Client: The target is a DUF4387 domain-containing protein from Pseudomonadota.

Target sequence: MANLRDKVFKIRSKNAGPFTVTVDIFCRNQTNLKRILGLLDGDILSRLYNVEKDNFEIFEVPDLNVMKISFPRTHIQGSRLDRDMHGAQFAELLNEMELPDNF

Starting nanobody sequence: EVQLVESGGGLVQPGGSLRLSCVGSGRTVRLLLVGWYRQAPGQEPEFLARITYYGTAKYADSVKGRFTISRDLAKSTVYLQMDYLKPEDTAVYYCNAVAAGSDDDAWGQGTQVTVSS

Structure prediction before any mutation:
């Protein structure tokens, strides 16, 4: 029962303006980053965040071993339906994601 | 330790097609990110394509529309279909993969592709 949080250094999310969320996955080294890039694609992210897969932007910052993921919010920051004003809960969904056996 | 073996290279006329295979072997391995690269003599290695575990592909502009990467998870195999081959595609083709549980990526030995009249 390994979770993604146990296999990376840190996952952080934040709002990038009122319409967009950014999630950063800080990996331990380049190989760790490549494994995460190989596992987390638009199909997985679409199911996790309930966002159409084409709306995800995925970036690599190889020098920092970071995978960056950007996508639109379902509820605008500060709206009546938004229960996470700082966007911190988006990282927690990834942290709790169960990994395939032998990851 | 993951071992990768490329196959499917050879001599082909311009306009022809080849299908390369990259097979992971040893124990049962889960290849996560798999990519194809090529290197011609005296040139720097060139990225061509990569595919994620769940099948999302990315291509270099130089081969987009002509090359197709795909995979078969049950066989631990990744394919590179190369169509409309040109003399400029002549090179040694390498696969690279990172596997679940591995501390390093693996490279295959390479397979020669020669496109000539």
């Amino acid at each position: 029962m390994a979770n993604l949080r146990d296999k990376v250094f840190k996952i952080r999310s934040k709002n990038a303006g009122p319409f967009t969320v950014t999630v950063d996955i800080f990996c331990r080294n380049q190989t760790n980053l490549k494994r995460i890039l190989g596992l987390l694609d638009g199909d997985i992210l679409s199911r996790l965040y309930n966002v159409e897969k084409d709306n995800f932007e995925i970036f690599e910052v190889p020098d920092l071993n970071v995978m960056k993921i950007s996508f639109p919010r379902t509820h605008i920051q500060g709206s009546r339906l938004d229960r996470d004003m700082h966007g911190a809960q988006f990282a927690e969904l990834l942290n709790e994601m169960e990994l395939p056996d032998n990851f | 330790e993951v071992q990768l073996v490329e196959s499917g290279g050879g001599l082909v006329q311009p306009g022809g097609s080849l299908r390369l295979s990259c097979v992971g072997s040893g124990r049962t391995v889960r290849l996560l990110l798999v990519g194809w690269y090529r290197q011609a003599p005296g040139q720097e290695p060139e990225f061509l394509a990569r595919i994620t575990y769940y099948g999302t592909a990315k291509y270099a502009d130089s081969v987009k529309g002509r090359f197709t990467i795909s995979r078969d998870l049950a066989k631990s195999t990744v394919y590179l279909q190369m169509d409309y081959l040109k003399p400029e595609d002549t090179a040694v083709y390498y696969c690279n993969a990172v596997a679940a549980g591995s501390d390093d990526d693996a490279w295959g030995q390479g397979t020669q592709v020669t496109v000539s009249s």

Consultant: All structures and binding effects here are computed, and would need confirming by experiment.

Client: Is the design with binder swaps L32N and S102W a weaker or stronger partner for the target?

Consultant: Weaker, by prediction. Binder L32 in CDR1 rests against target R35, G38 and F103, while binder S102 makes a backbone hydrogen bond to R35. The variant has no reliable pose, but polar asparagine may suit leucine's niche poorly. The starting sequence remains our template, the best design so far.

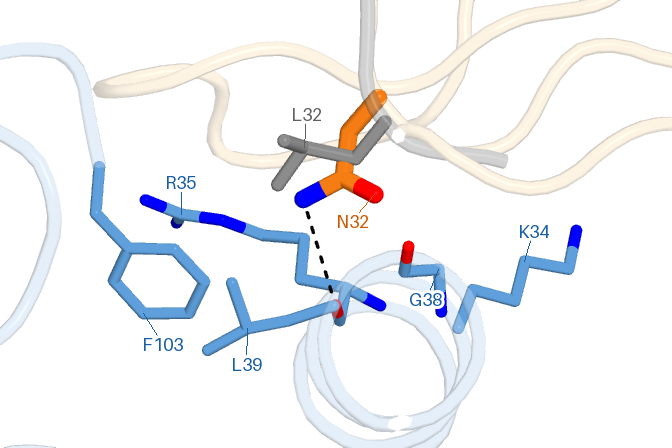
Binder swap L32N, with the old side chain gray, the new one orange, and target residues including R35, G38 and F103 blue. The close-ups each come from a single predicted structure, whose polar contacts are dashed; the description keeps to bonds found in a majority of the models.

Client: What's the effect of N96W with A100D on binding?

Consultant: Negative, as modelled. Binder N96 only grazes target K34, while binder A100 meets target F103. The new contacts are uncertain, though a charge beside that aromatic ring could be costly.

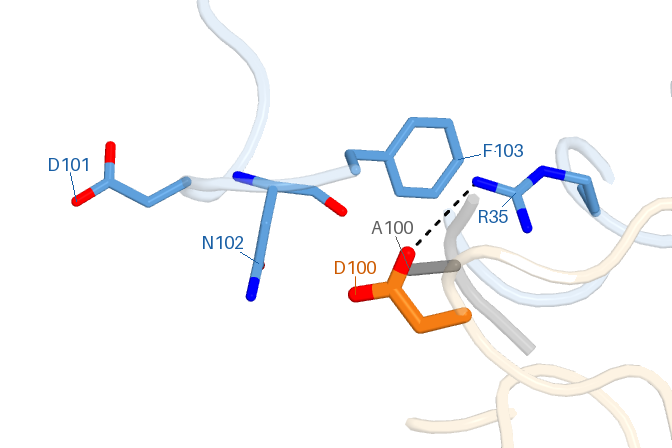
A100D near target N102 and F103.

Client: Could R30F, L32F and T52N give the binder a tighter hold?

Consultant: No, a far looser hold is predicted, without a dependable pose. Phenylalanine cannot reproduce binder R30's hydrogen bond to the target D101 backbone, and may crowd L32's niche. Asparagine could also upset binder T52's hydrogen bond to target D41.

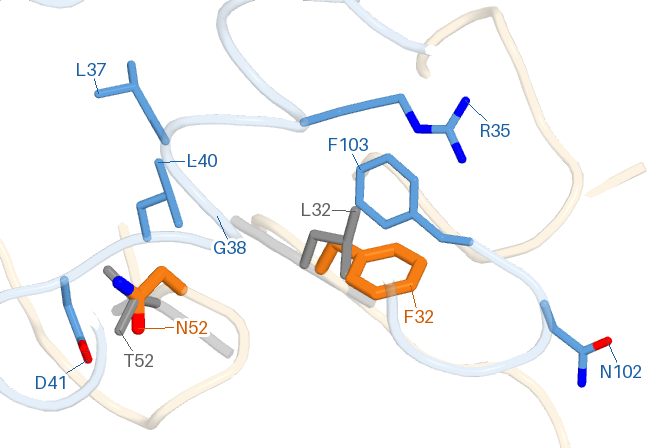
T52N and L32F near target R35, G38, D41 and F103.

Client: Is complex formation favoured or disfavoured by R30Q, T52M and A100F?

Consultant: Favoured, in the predictions, so this becomes the template. In CDR3, binder F100 reaches target P100, N102 and F103, where alanine meets only F103. In CDR2, binder M52 still lies against target G38 and D41. Hydrogen bonds from binder positions 30, 52 and 102 disappear, so added nonpolar contact may outweigh them, though no swap is isolated.

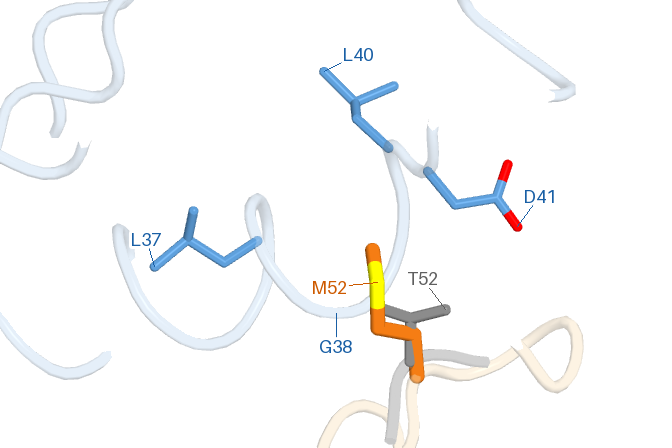
T52M near target G38 and D41.

Client: What would you expect V98T and D105Y to do to binding strength?

Consultant: I'd expect them to weaken it greatly. Binder V98 sits against target K34 and R35, and binder D105 forms a salt bridge with K34. The variant's placement is unclear, but threonine adds polarity and tyrosine removes the complementary charge.

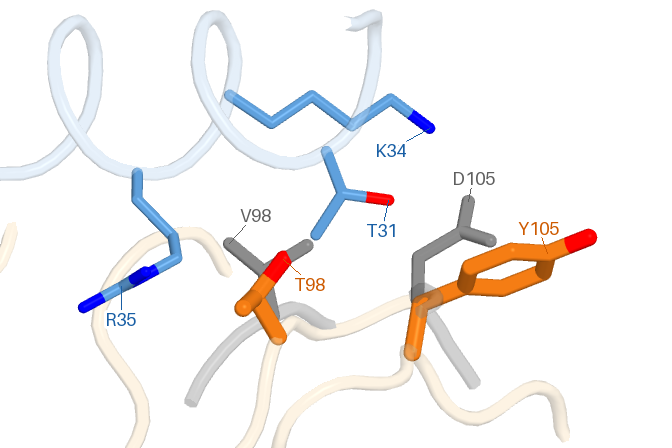
D105Y and V98T overlaid on the template's pose, near target T31, K34 and R35.

Client: Are N96T and D103N tolerated without loss of affinity?

Consultant: No, much predicted affinity is lost. Binder position 96 gives up its faint touch on target K34. Yet binder N103 makes a backbone hydrogen bond to target T31, which aspartate only brushes, and binder D105 gains contact with K34. These contacts don't explain the drop.

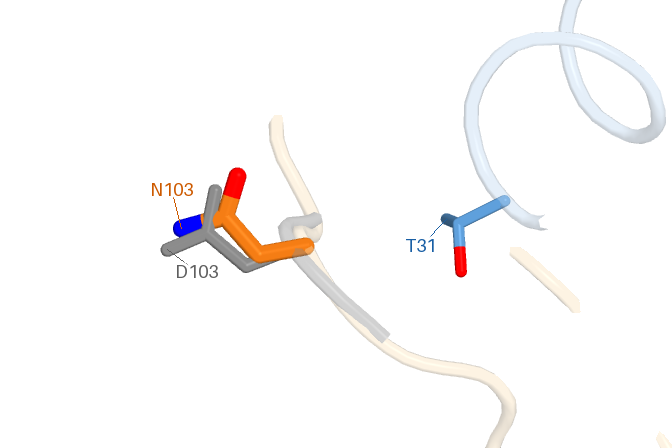
D103N near target T31.

Client: Do F100Y, G101W and D104H make a weaker or stronger partner?

Consultant: Much weaker, it appears from the modelling, which settles on no clear arrangement. Tyrosine adds a hydroxyl where binder F100 meets the target's terminal loop. Binder G101 skims target R35, N102 and F103, and tryptophan may not fit there. Binder D104 has little contact to lose, just grazing target T31.

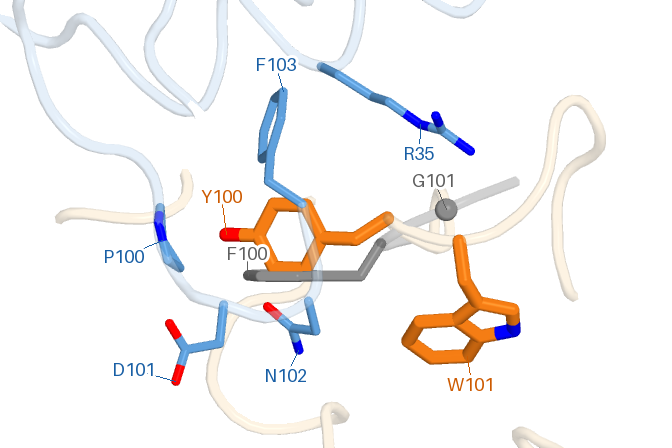
F100Y and G101W near target R35, P100, N102 and F103.

Client: How do D103T and D104N affect binding?

Consultant: Positively, by prediction, and both join the template. Binder T103 gains a backbone hydrogen bond to target T31, binder N104 still only brushes it, and binder L32 gains contact with target G38 and L39. Shedding negative charge might help, but the D103N design also drops a charge and gains that bond while faring badly, so neither explanation is sufficient.

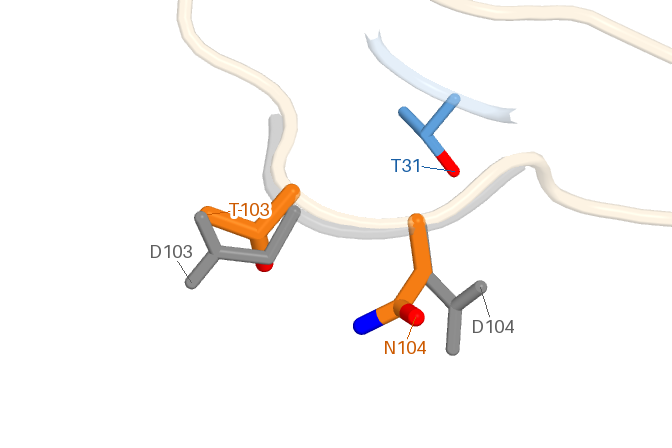
D103T and D104N near target T31.

Client: Could L32H and R50Y tighten the hold?

Consultant: No, the computed hold is far looser, and the geometry unresolved. Binder L32 now nestles among target R35, G38, L39 and F103, which may suit the more polar histidine poorly. Tyrosine also cannot keep binder R50's salt bridge to target E60.

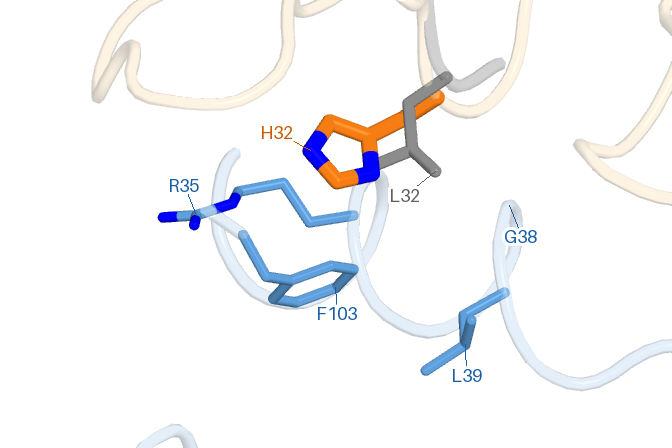
L32H near target R35, G38, L39 and F103.

Client: Do Y53W and D105Q favour or disfavour complex formation?

Consultant: They strongly disfavour it, as modelled, leaving no trustworthy pose. Binder Y53 bonds to target G38 backbone to backbone, which tryptophan could in principle preserve. Neutral glutamine cannot replace binder D105's salt bridge to target K34, a plausible cause.

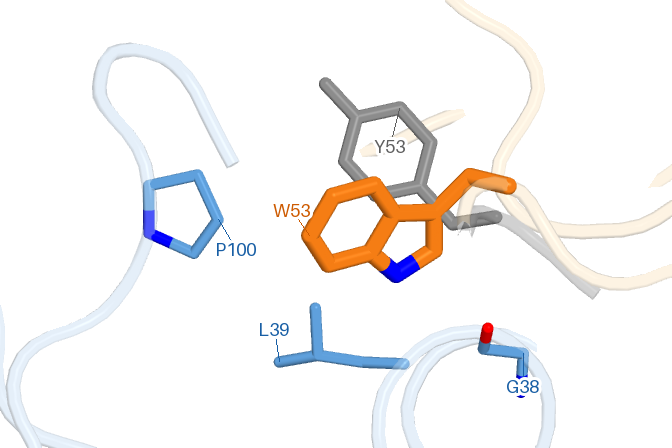
Y53W overlaid on the template's pose, near target G38, L39 and P100.

Client: What should Y54R, S102N and D105N do to binding, if anything?

Consultant: Weaken it sharply, the predictions suggest. Binder Y54 covers target L39 and I44, a hydrophobic patch unlikely to welcome arginine, while binder S102 only skims target T31 and R35. The new contacts are unknown, but the charge pairing with target K34 is again removed.

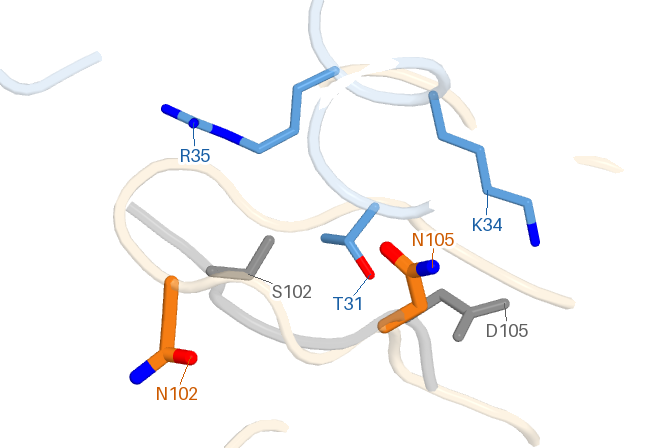
D105N and S102N overlaid on the template's pose, near target T31, K34 and R35.

Client: Does the binder tolerate R50L and G101Y without losing affinity?

Consultant: No, computed affinity falls. Binder Y101 leans on target N102, which glycine hardly reaches. However, binder L50 has no lasting contact to replace the bridge to target E60, and binder L33 loses contact with target K34. The losses seem to outweigh the gain.

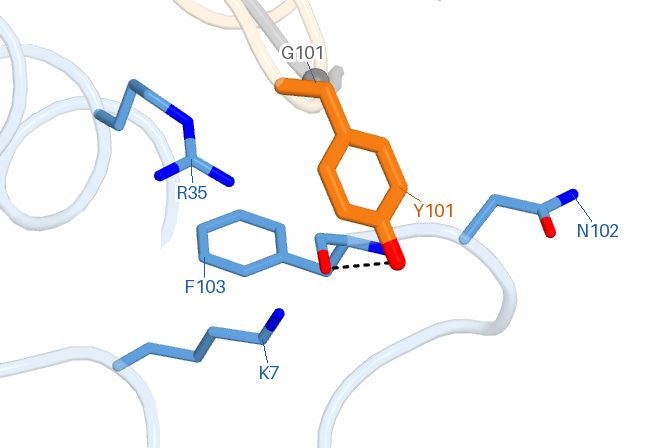
G101Y near target R35, N102 and F103.

Client: Is the Y54V and T103S design a weaker or stronger partner?

Consultant: Far weaker, by prediction, and it cannot be placed reliably. Valine may be too short to cover target L39 and I44 as binder Y54 does. Binder T103 makes a backbone hydrogen bond to target T31, which serine need not break.

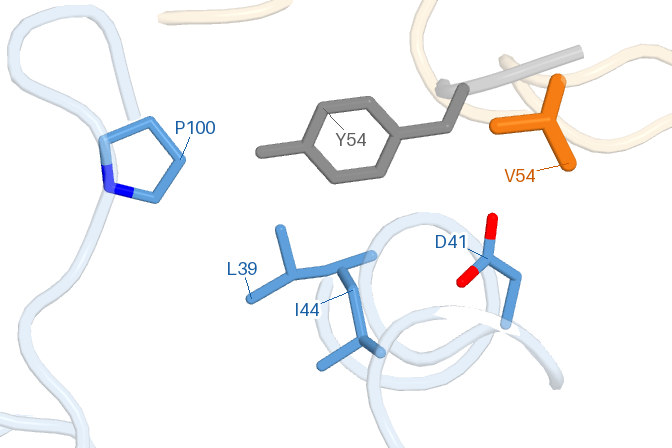
Y54V near target L39, D41 and I44.

Client: What's the effect of F100A with N104D, briefly?

Consultant: Strongly negative, as computed. Both restore starting residues. With no firm pose, I can only infer that alanine sacrifices the ring's reach across target P100, N102 and F103, while aspartate returns a charge near target T31.

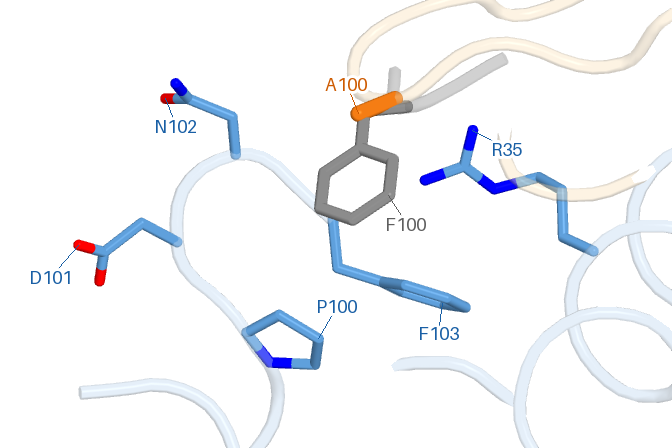
F100A near target P100, N102 and F103.

Client: Could Y54W and N104Q give a tighter hold?

Consultant: No, a much looser one is expected, with the docking uncertain. Tryptophan is aromatic like binder Y54, but its larger ring may fit target L39 and I44 badly. Binder N104 scarcely meets target T31, though its swap could contribute too.

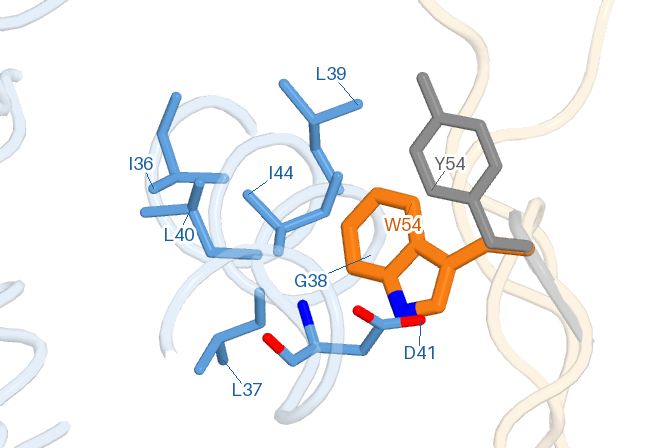
Y54W overlaid on the template's pose, near target L39, D41 and I44.

Client: Is the complex favoured or disfavoured by R50H and A99W?

Consultant: Favoured, as predicted, making this the template. Binder W99 forms a backbone hydrogen bond to target R35, which alanine only grazes, so tryptophan may act by shaping CDR3. Binder H50 has no stable target contact, suggesting the bridge to target E60 is dispensable here. Either swap could be responsible.

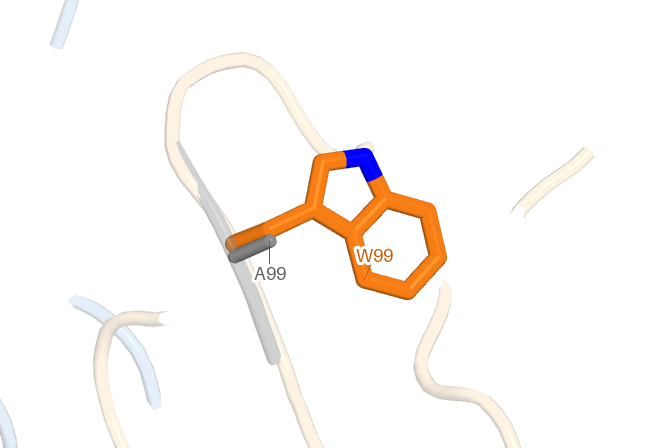
A99W, with no target residue close enough to be drawn.

Client: What would you expect from L33F and Y53R?

Consultant: Much weaker predicted binding. Binder F33 contacts target K34 and L37, where leucine contacts K34 and G38, and binder R53 loses the backbone bond to G38. Binder Y54 shifts from target L39 and I44 to D41, and binder G101 loses its backbone bond to target F103. New contacts from binder H50 to target E60 and binder M52 to target L37 apparently cannot compensate.

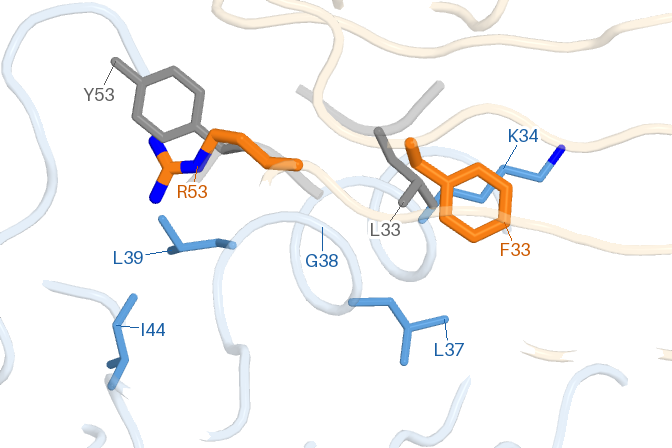
L33F and Y53R near target K34, L37, G38 and L39.

Client: Are F100T and N104L tolerated with affinity intact?

Consultant: No, modelled affinity drops steeply, and no convincing pose emerges. Threonine probably cannot span target P100, N102 and F103 as binder F100 does, and leucine replaces a polar residue at the interface's edge near target T31.

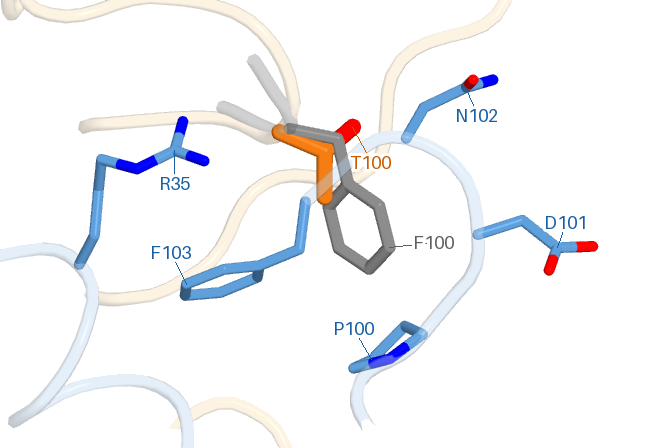
F100T near target P100, N102 and F103.

Client: Which design is best overall?

Consultant: The one carrying R30Q, R50H, T52M, A99W, A100F, D103T and D104N. It is predicted to be far better than the start, with a confidently modelled interface.

Final sequence: EVQLVESGGGLVQPGGSLRLSCVGSGRTVQLLLVGWYRQAPGQEPEFLAHIMYYGTAKYADSVKGRFTISRDLAKSTVYLQMDYLKPEDTAVYYCNAVWFGSTNDAWGQGTQVTVSS

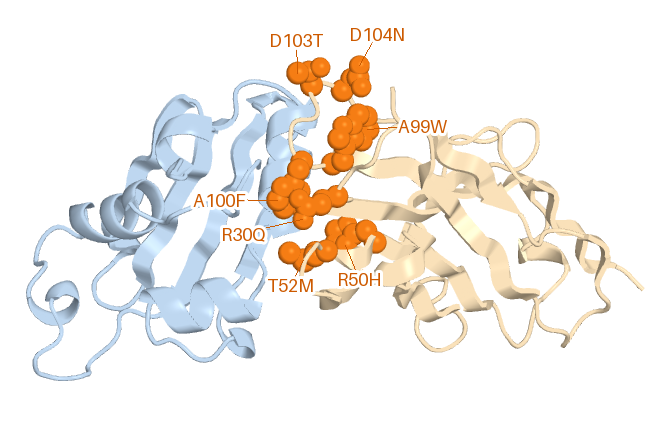
The final complex, with the target pale blue, the binder pale orange, and side chains that differ from the start as orange spheres.

Client: What does this target want from a binder?

Consultant: The predictions favour aliphatic side chains at binder L32, L33, M52 and V98, along the target stretch from K34 to D41. They favour aromatic rings at binder Y54, over target L39 and I44, and at binder F100, against target P100, N102 and F103.

Among polar contacts, they favour binder D105's negative charge and N96's amide at target K34, and binder T56's hydroxyl at target D41. Backbone hydrogen bonds link binder Y53, W99 and G101 to target G38, R35 and F103 respectively, so loop shape probably matters too.

They argue against neutralising binder D105, shrinking F100, enlarging G101, or replacing L32 or Y54. Since every design combines swaps, each of these preferences remains an inference.